The target was [Ribosomal protein bS18]-alanine N-acetyltransferase from Pseudomonadota.

Target sequence: MSIEVRSALPGDLAALVAIENAAFSGDKLSERSLRRLSSAETAIVGVAEERGKVLGYALALTRRTSGVARLYSIAVAPEETGKGVAALLLHYVENAACGRGFHTMRLEVRSDNKPAIRLYEKMGYRSFAQYENYYHDGMNALRYQKSLCAR

Starting antibody Fv, numbered sequentially along each chain: VH: QVQLVQSGAEVKKPGSSVKVSCKASGYTFTNYYISWVRQAPGQGLEYLGIIYPKTGKTNYNEKFKGRVTITADKSTSTAYMELSSLRSEDTAVYYCARAYVPIGLRSYSLHVWGQGTMVTVSS VL: DVVMTQSPLSLPVTLGQPASISCRSSQSVDLFDLNTSLYWFQQRPGQSPRRLIYKILFQDSGVPDRFSGSGSGTDFTLKISRVEAEDVGVYYCMQSSPRTYTFGQGTKLEIK

A model of the two together, with the target as the first chain:
């Protein structure tokens, strides 16, 4: 098993659209949004593949005025879940953000999403704050961050 | 495919209650919020509240001060909005709309809307 | 308490010409912060609202290329590069913030 993670390429667009359609029901990034983000300087798009098949992607957002990158999305093809693809994608966008000069990766997660919390803590993220009643149902958000480029 | 179908128009007297239904199809009902928004004739859109069907948790616009109750029946994939102590200014079209429950940082709101239910409050 | 202010409230436009609708929020919106987010909706006569733009600038699937969103901080714009007859309706901005949604007053777009 040889899963490779790399930067998204123009030729990946069809696969990204397919993963978006398979992973999300109705509320998904459009083809135009995915094309825009894949070439944007303010975005980091990583792709996981095995033998030419795209298994998933991750998206982090950046801006020049901040040293903080934001994890926006990780999407894995449903049939490829349980293979550690999400962790590989997360490592990729962290390293890419570091290489672009961002020192922190930050995210928010529902306080009741225990599987996601376990994943992020396993990946070296630590909670640093909480937004009360952040989500529309009144659920709190835990705020997680990880220092990038650690020596 | 993804649809929200609402109950029919209602005429109510002041002081009574109305309960509007919103039947979801084409997706996993418990994986998305259902929110309620109303629009008085010739007026703009106004948020009432939201429910997460998986947990039954709700949140309401404070303006309605306990007059609104939102529920969900998982077995029928149907959300309900009940507005009590009706006044003439509650005359409006009431919409349900689906919102994405954030996974990671993805957050989308009010993508799919029901057709609306006209509620008329008159003596 | 978030206040959303749209301008203009009425927008007569000649077919084929551009249109621009402004939305100002009393509370800053940051694309890189999930505390708040900004959306644009279209409501054609007699229809339910339709989401056009989410997170300030991302178009939904099926939204024509002529619609675009822009802005930052407290000032946001919906642009229609070339108005078509089917664009008639009311346009709403909305700020999503913790536990609530706040809509602007609406901008009625009409063909002259």
């Amino acid at each position: 098993m040889s899963i490779e993670v790399r930067s998204a390429l123009p030729g990946d667009l069809a696969a990204l659209v397919a993963i978006e359609n398979a992973a999300f029901s109705g509320d998904k990034l459009s083809e135009r949004s995915l094309r825009r983000l894949s070439s944007a300087e303010t975005a980091i798009v990583g792709v996981a593949e095995e033998r030419g098949k795209v298994l998933g992607y991750a998206l982090a957002l950046t801006r020049r005025t901040s040293g903080v990158a934001r994890l926006y999305s990780i999407a894995v093809a449903p049939e490829e879940t349980g293979k550690g693809v999400a962790a590989l994608l997360l490592h990729y966008v962290e390293n890419a953000a570091c290489g672009r000069g961002f020192h922190t990766m930050r995210l928010e997660v529902r306080s009741d999403n225990k599987p996601a919390i376990r994943l992020y803590e396993k990946m070296g993220y630590r909670s640093f704050a909480q937004y009360e009643n952040y989500y529309h149902d009144g659920m709190n958000a835990l705020r997680y961050q990880k220092s990038l480029c650690a020596r | 495919q993804v649809q929200l179908v609402q109950s029919g128009a209602e005429v109510k007297k002041p002081g009574s209650s109305v309960k509007v239904s919103c039947k979801a199809s084409g997706y996993t009902f418990t994986n998305y919020y259902i929110s309620w928004v109303r629009q008085a004739p010739g007026q703009g859109l106004e948020y009432l509240g939201i429910i997460y069907p998986k947990t039954g948790k709700t949140n309401y616009n404070e303006k309605f001060k306990g007059r609104v109750t939102i529920t969900a029946d998982k077995s029928t994939s149907t959300a309900y909005m009940e507005l009590s102590s009706l006044r003439s200014e509650d005359t409006a079209v009431y919409y349900c709309a689906r919102a994405y429950v954030p996974i990671g940082l993805r957050s989308y709101s009010l993508h799919v809307w029901g057709q609306g239910t006209m509620v008329t409050v008159s003596s | 308490d978030v206040v959303m202010t749209q301008s203009p409230l009425s927008l007569p436009v000649t077919l084929g010409q551009p249109a621009s609708i402004s939305c100002r929020s009393s509370q800053s919106v940051d694309l890189f912060d999930l505390n708040t987010s900004l959306y644009w909706f279209q409501q054609r006569p007699g229809q339910s609202p339709r989401r056009l733009i989410y997170k300030i600038l991302f178009q939904d699937s099926g939204v024509p290329d002529r619609f675009s969103g822009s802005g930052s901080g407290t000032d946001f714009t919906l642009k229609i590069s070339r108005v078509e007859a089917e664009d008639v309706g009311v346009y709403y901005c909305m700020q999503s913030s913790p536990r609530t949604y706040t809509f602007g007053q609406g901008t009625k777009l009409e063909i002259k």

All structures and binding outcomes here were predicted from a model and its interface score, not measured.

## Variant 1

Heavy-chain Y27D and R98G with light-chain F58A gave a poorer predicted binder than the starting baseline. R98 had formed a salt bridge with target D27, and F58 had rested against target S33 and L37. Removing those side chains may have hurt, but the variant could not be placed reliably.

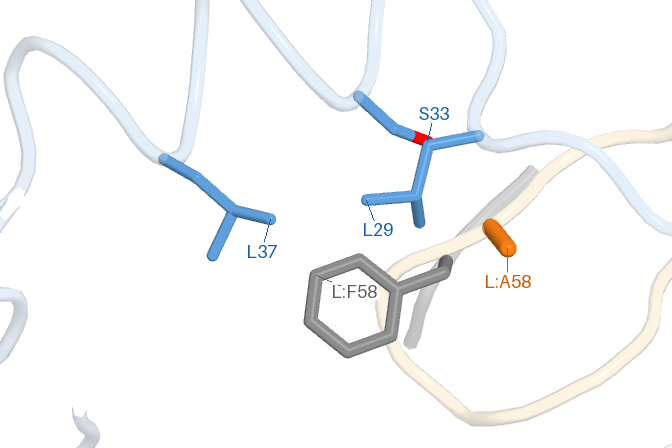
Light-chain F58A, old side chain gray and new orange, with target L29, S33 and L37 in blue. These views use one predicted model apiece and draw its polar contacts as dashes; only those that persist from model to model count as bonds in the text.

## Variant 2

Light-chain F32L, N35P and Q59L together were predicted to be neutral. Both leucines kept their backbone hydrogen bonds, to target R70 and S30 respectively, which may explain the tolerance. P35 lost a hydrogen bond to target Y134 but stayed against it.

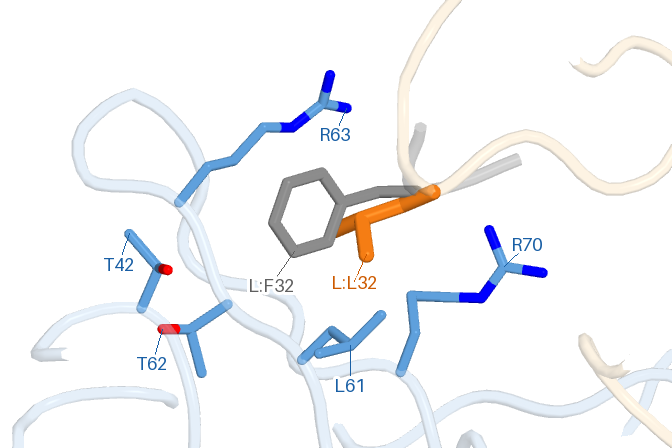
Light-chain F32L with target L61, T62, R63 and R70.

## Variant 3

Heavy-chain Y33F and L105E with light-chain F32T were computed to be strongly unfavorable. Y33 had hydrogen-bonded to target R110 and D137, while L105 and F32 had both contacted target R70. Losing a hydroxyl and making two hydrophobic positions polar were plausible costs, though the new pose was uncertain.

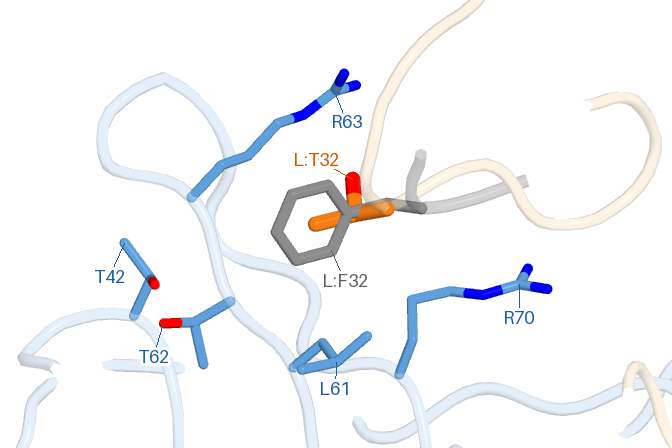
Light-chain F32T with target L61, T62, R63 and R70.

## Variant 4

Heavy-chain V101Q, P102I and Y108D were inferior by the score. The original CDR-H3 residues had touched target R110, Y135 and D27, respectively. Without a trustworthy new pose, the cause remained unclear.

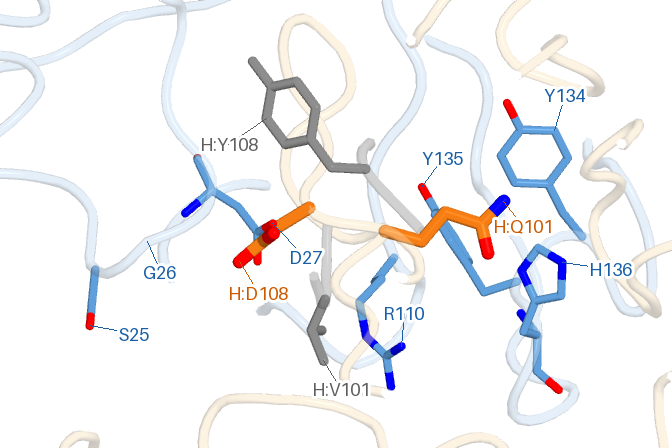
Heavy-chain V101Q and Y108D, laid onto the earlier pose, with target D27, R110 and Y135.

## Variant 5

Heavy-chain K57R and S109G left predicted binding about unchanged. R57 gained hydrogen bonds to the backbone of target D137 and G138, with no evident net benefit. Position 109 had no stable contact before or after.

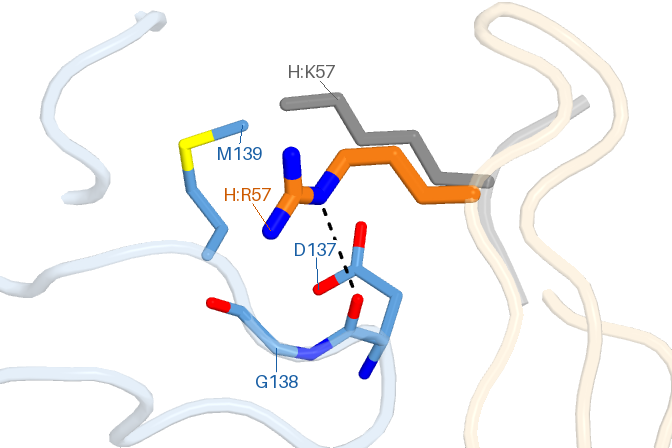
Heavy-chain K57R with target D137, G138 and M139.

## Variant 6

Heavy-chain G26Y, Y52R and R98K were predicted to be deleterious. Y52 had lain against target D137, and R98 had bonded to target S25 and D27. Lysine keeps arginine's charge but not its hydrogen-bonding geometry, a possible cost that the uncertain pose left unconfirmed.

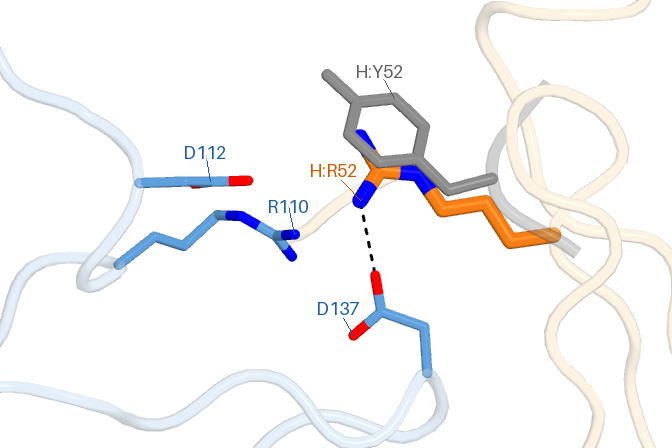
Heavy-chain Y52R with target R110, D112 and D137.

## Variant 7

Heavy-chain I103D and L105P with light-chain L34G made a better predicted binder, which became the baseline. P105 kept a smaller footprint on target L71 and Y72, and D103 grazed target N113. G34 gave up target Y134, which light-chain L31 now touched, while light-chain F32 moved from target L61 and T62 to E108. Glycine may have let CDR-L1 settle differently, though its effect was not isolated.

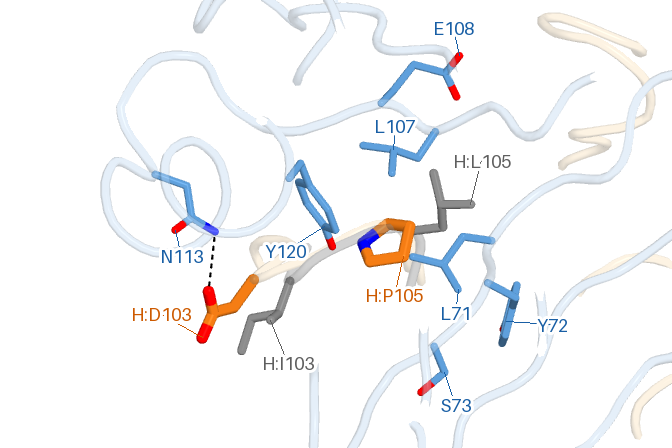
Heavy-chain L105P and I103D with target L71, Y72 and N113.

## Variant 8

Heavy-chain H111W with light-chain K55Y was computed to be unfavorable. W111 found no lasting contact, and Y55 met target Y72 as lysine had. The cost may have been indirect: light-chain D33 lost its salt bridge to target R70, and heavy-chain Y33 its hydrogen bond to target R110.

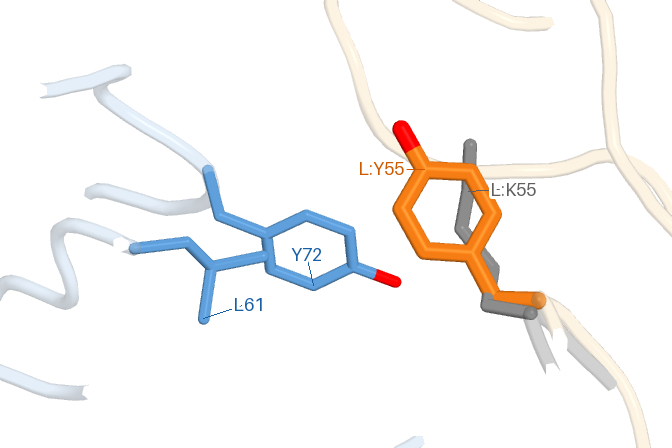
Light-chain K55Y with target L61 and Y72.

## Variant 9

Heavy-chain N59T with light-chain D33M and T100A produced a poorer predicted binder. D33 had formed salt bridges with target R70, R106 and R143, which uncharged methionine could not replace. That was the likeliest cost, since T59 gained a hydrogen bond to target H136 and position 100 remained peripheral.

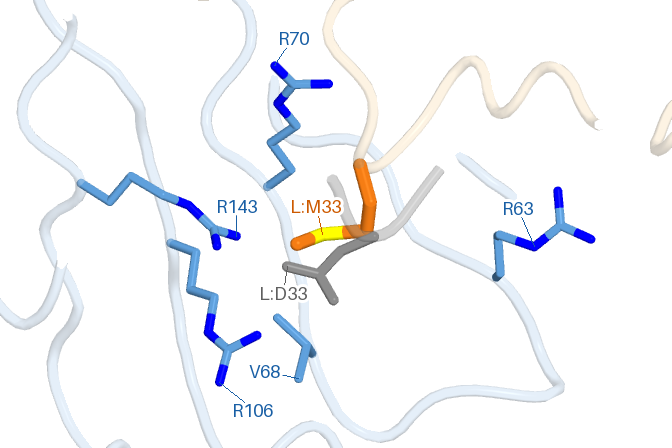
Light-chain D33M with target R63, R70, R106 and R143.

## Variant 10

Light-chain F32L and G34L were inferior to the baseline by the score. L34 took over target E108 and Y134, residue 32 returned toward target L61, and light-chain D33 lost its bridge to target R70. The restored leucine may have undone the newer loop arrangement.

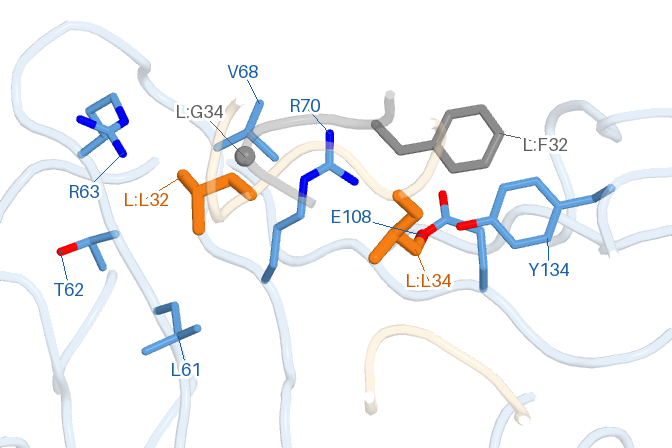
Light-chain F32L and G34L, the old binder laid onto the new pose, with target L61, R70, E108 and Y134.

## Variant 11

Heavy-chain Y108D with light-chain N35D was predicted to be beneficial, and both mutations joined the baseline. D108 traded target D27 and Y72 for a hydrogen bond to H136. D35 formed a salt bridge with target R70, plausibly suiting that basic patch, though neither mutation was tested alone.

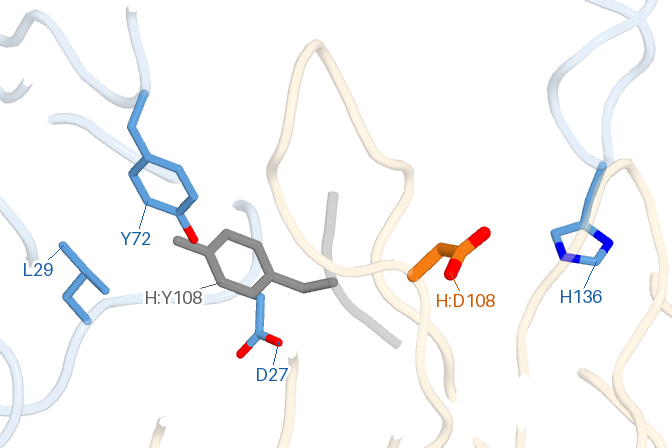
Heavy-chain Y108D with target D27, L29, Y72 and H136.

## Variant 12

Light-chain F32M and R99L were computed to be unfavorable. M32 kept phenylalanine's packing partners but lost the backbone hydrogen bond to target R70. L99 lost arginine's hydrogen bond to target N133 and its contact with Y134. Either mutation could have been responsible.

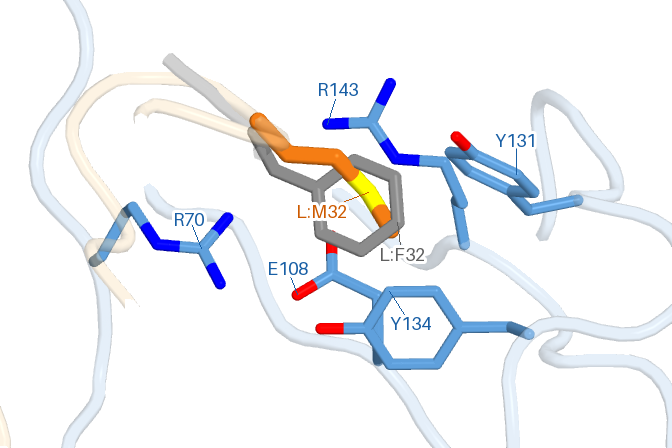
Light-chain F32M with target R70, E108, Y131, Y134 and R143.

## Variant 13

Heavy-chain A99I, D108Y and H111D were superior by the score and were carried into the baseline. The larger I99 reached target H136, and the restored Y108 hydrogen-bonded to target Y72 again. These gains may have outweighed placing D111 beside the similarly charged target D27.

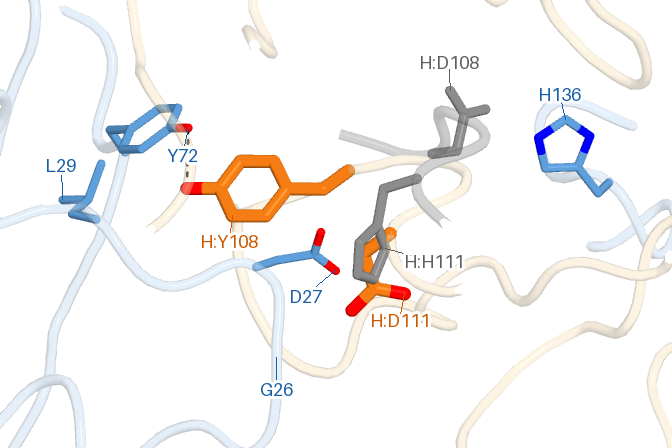
Heavy-chain D108Y and H111D with target D27, Y72 and H136.

## Variant 14

Heavy-chain Y32W and R106G with light-chain F58V gave a much poorer predicted binder, and the pose shifted. Glycine erased the salt bridge to target E20 and the packing against F24 and S73, plausibly removing an anchor. W32 also lost hydrogen bonds to target S25 and G26, and V58 no longer reached target L29 or L37.

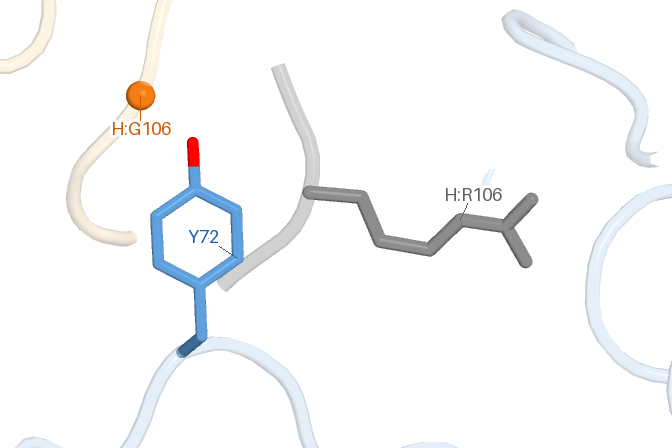
Heavy-chain R106G, the old binder laid onto the new pose, with target Y72.

## Variant 15

Heavy-chain Y32S, D103S and Y108D were predicted to be neutral, so the baseline stood. These positions lost hydrogen bonds to target S25, G26, N113 and Y72. New bonds from heavy-chain R98 to target S25 may have compensated.

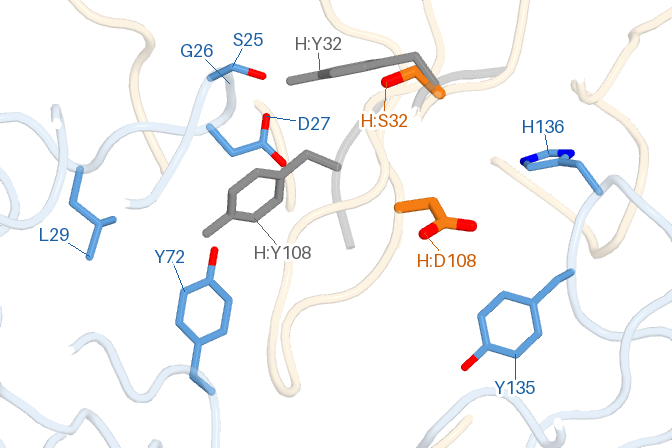
Heavy-chain Y108D and Y32S with target S25, G26, Y72 and H136.

## Variant 16

Heavy-chain D111H with light-chain G34L and Q59L was predicted to be strongly deleterious. H111 only brushed target D27, while L59 kept its bond to target S30. As in variant 10, L34 occupied target E108 and Y134 and light-chain residue 32 shifted toward target L61. That made G34L a suspect, although heavy-chain contacts with target G26, R110 and H136 also disappeared.

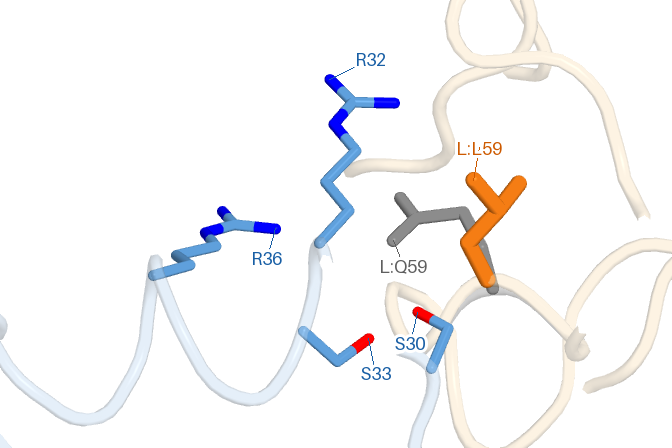
Light-chain Q59L with target S30, R32, S33 and R36.

## What the predictions favored

Variant 13 was the best overall, a far better predicted binder than the start, with a moderately confident interface. It carried heavy-chain A99I, I103D, L105P and H111D, plus light-chain L34G and N35D.

Final sequence: VH: QVQLVQSGAEVKKPGSSVKVSCKASGYTFTNYYISWVRQAPGQGLEYLGIIYPKTGKTNYNEKFKGRVTITADKSTSTAYMELSSLRSEDTAVYYCARIYVPDGPRSYSLDVWGQGTMVTVSS VL: DVVMTQSPLSLPVTLGQPASISCRSSQSVDLFDGDTSLYWFQQRPGQSPRRLIYKILFQDSGVPDRFSGSGSGTDFTLKISRVEAEDVGVYYCMQSSPRTYTFGQGTKLEIK

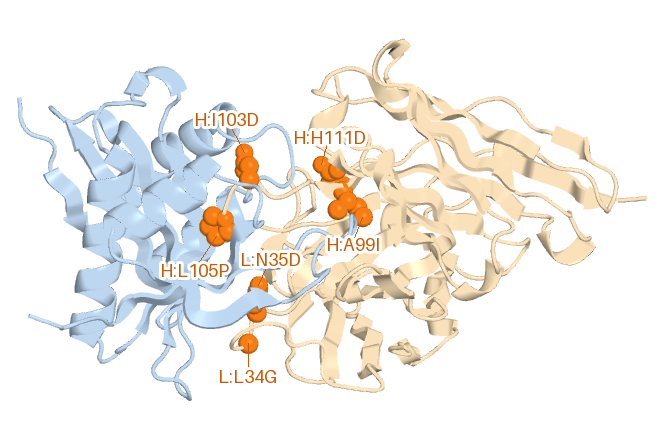
The final complex, target pale blue and binder pale orange, with side chains that differ from the start as orange spheres.

Mutations always came in groups, so individual preferences remained inferences. On the light chain, the predictions favored aspartates at 33 and 35 facing the target's arginine patch around R70, glycine at 34, and phenylalanine at 32 against target Y131 and Y134. They also favored keeping light-chain F58 against target L29 and L37, and light-chain R99 beside target N133.

On the heavy chain, they favored arginine at 106 for target E20, tyrosine at 33 for target R110 and D137, and nonpolar residues at 99 and 105 for target H136 and Y72, respectively. Position 108 accepted tyrosine or aspartate, depending on context.

The changes to avoid, by these predictions, were restoring leucine at light-chain 34, neutralizing light-chain D33, shrinking light-chain F58, and replacing heavy-chain R98 or R106.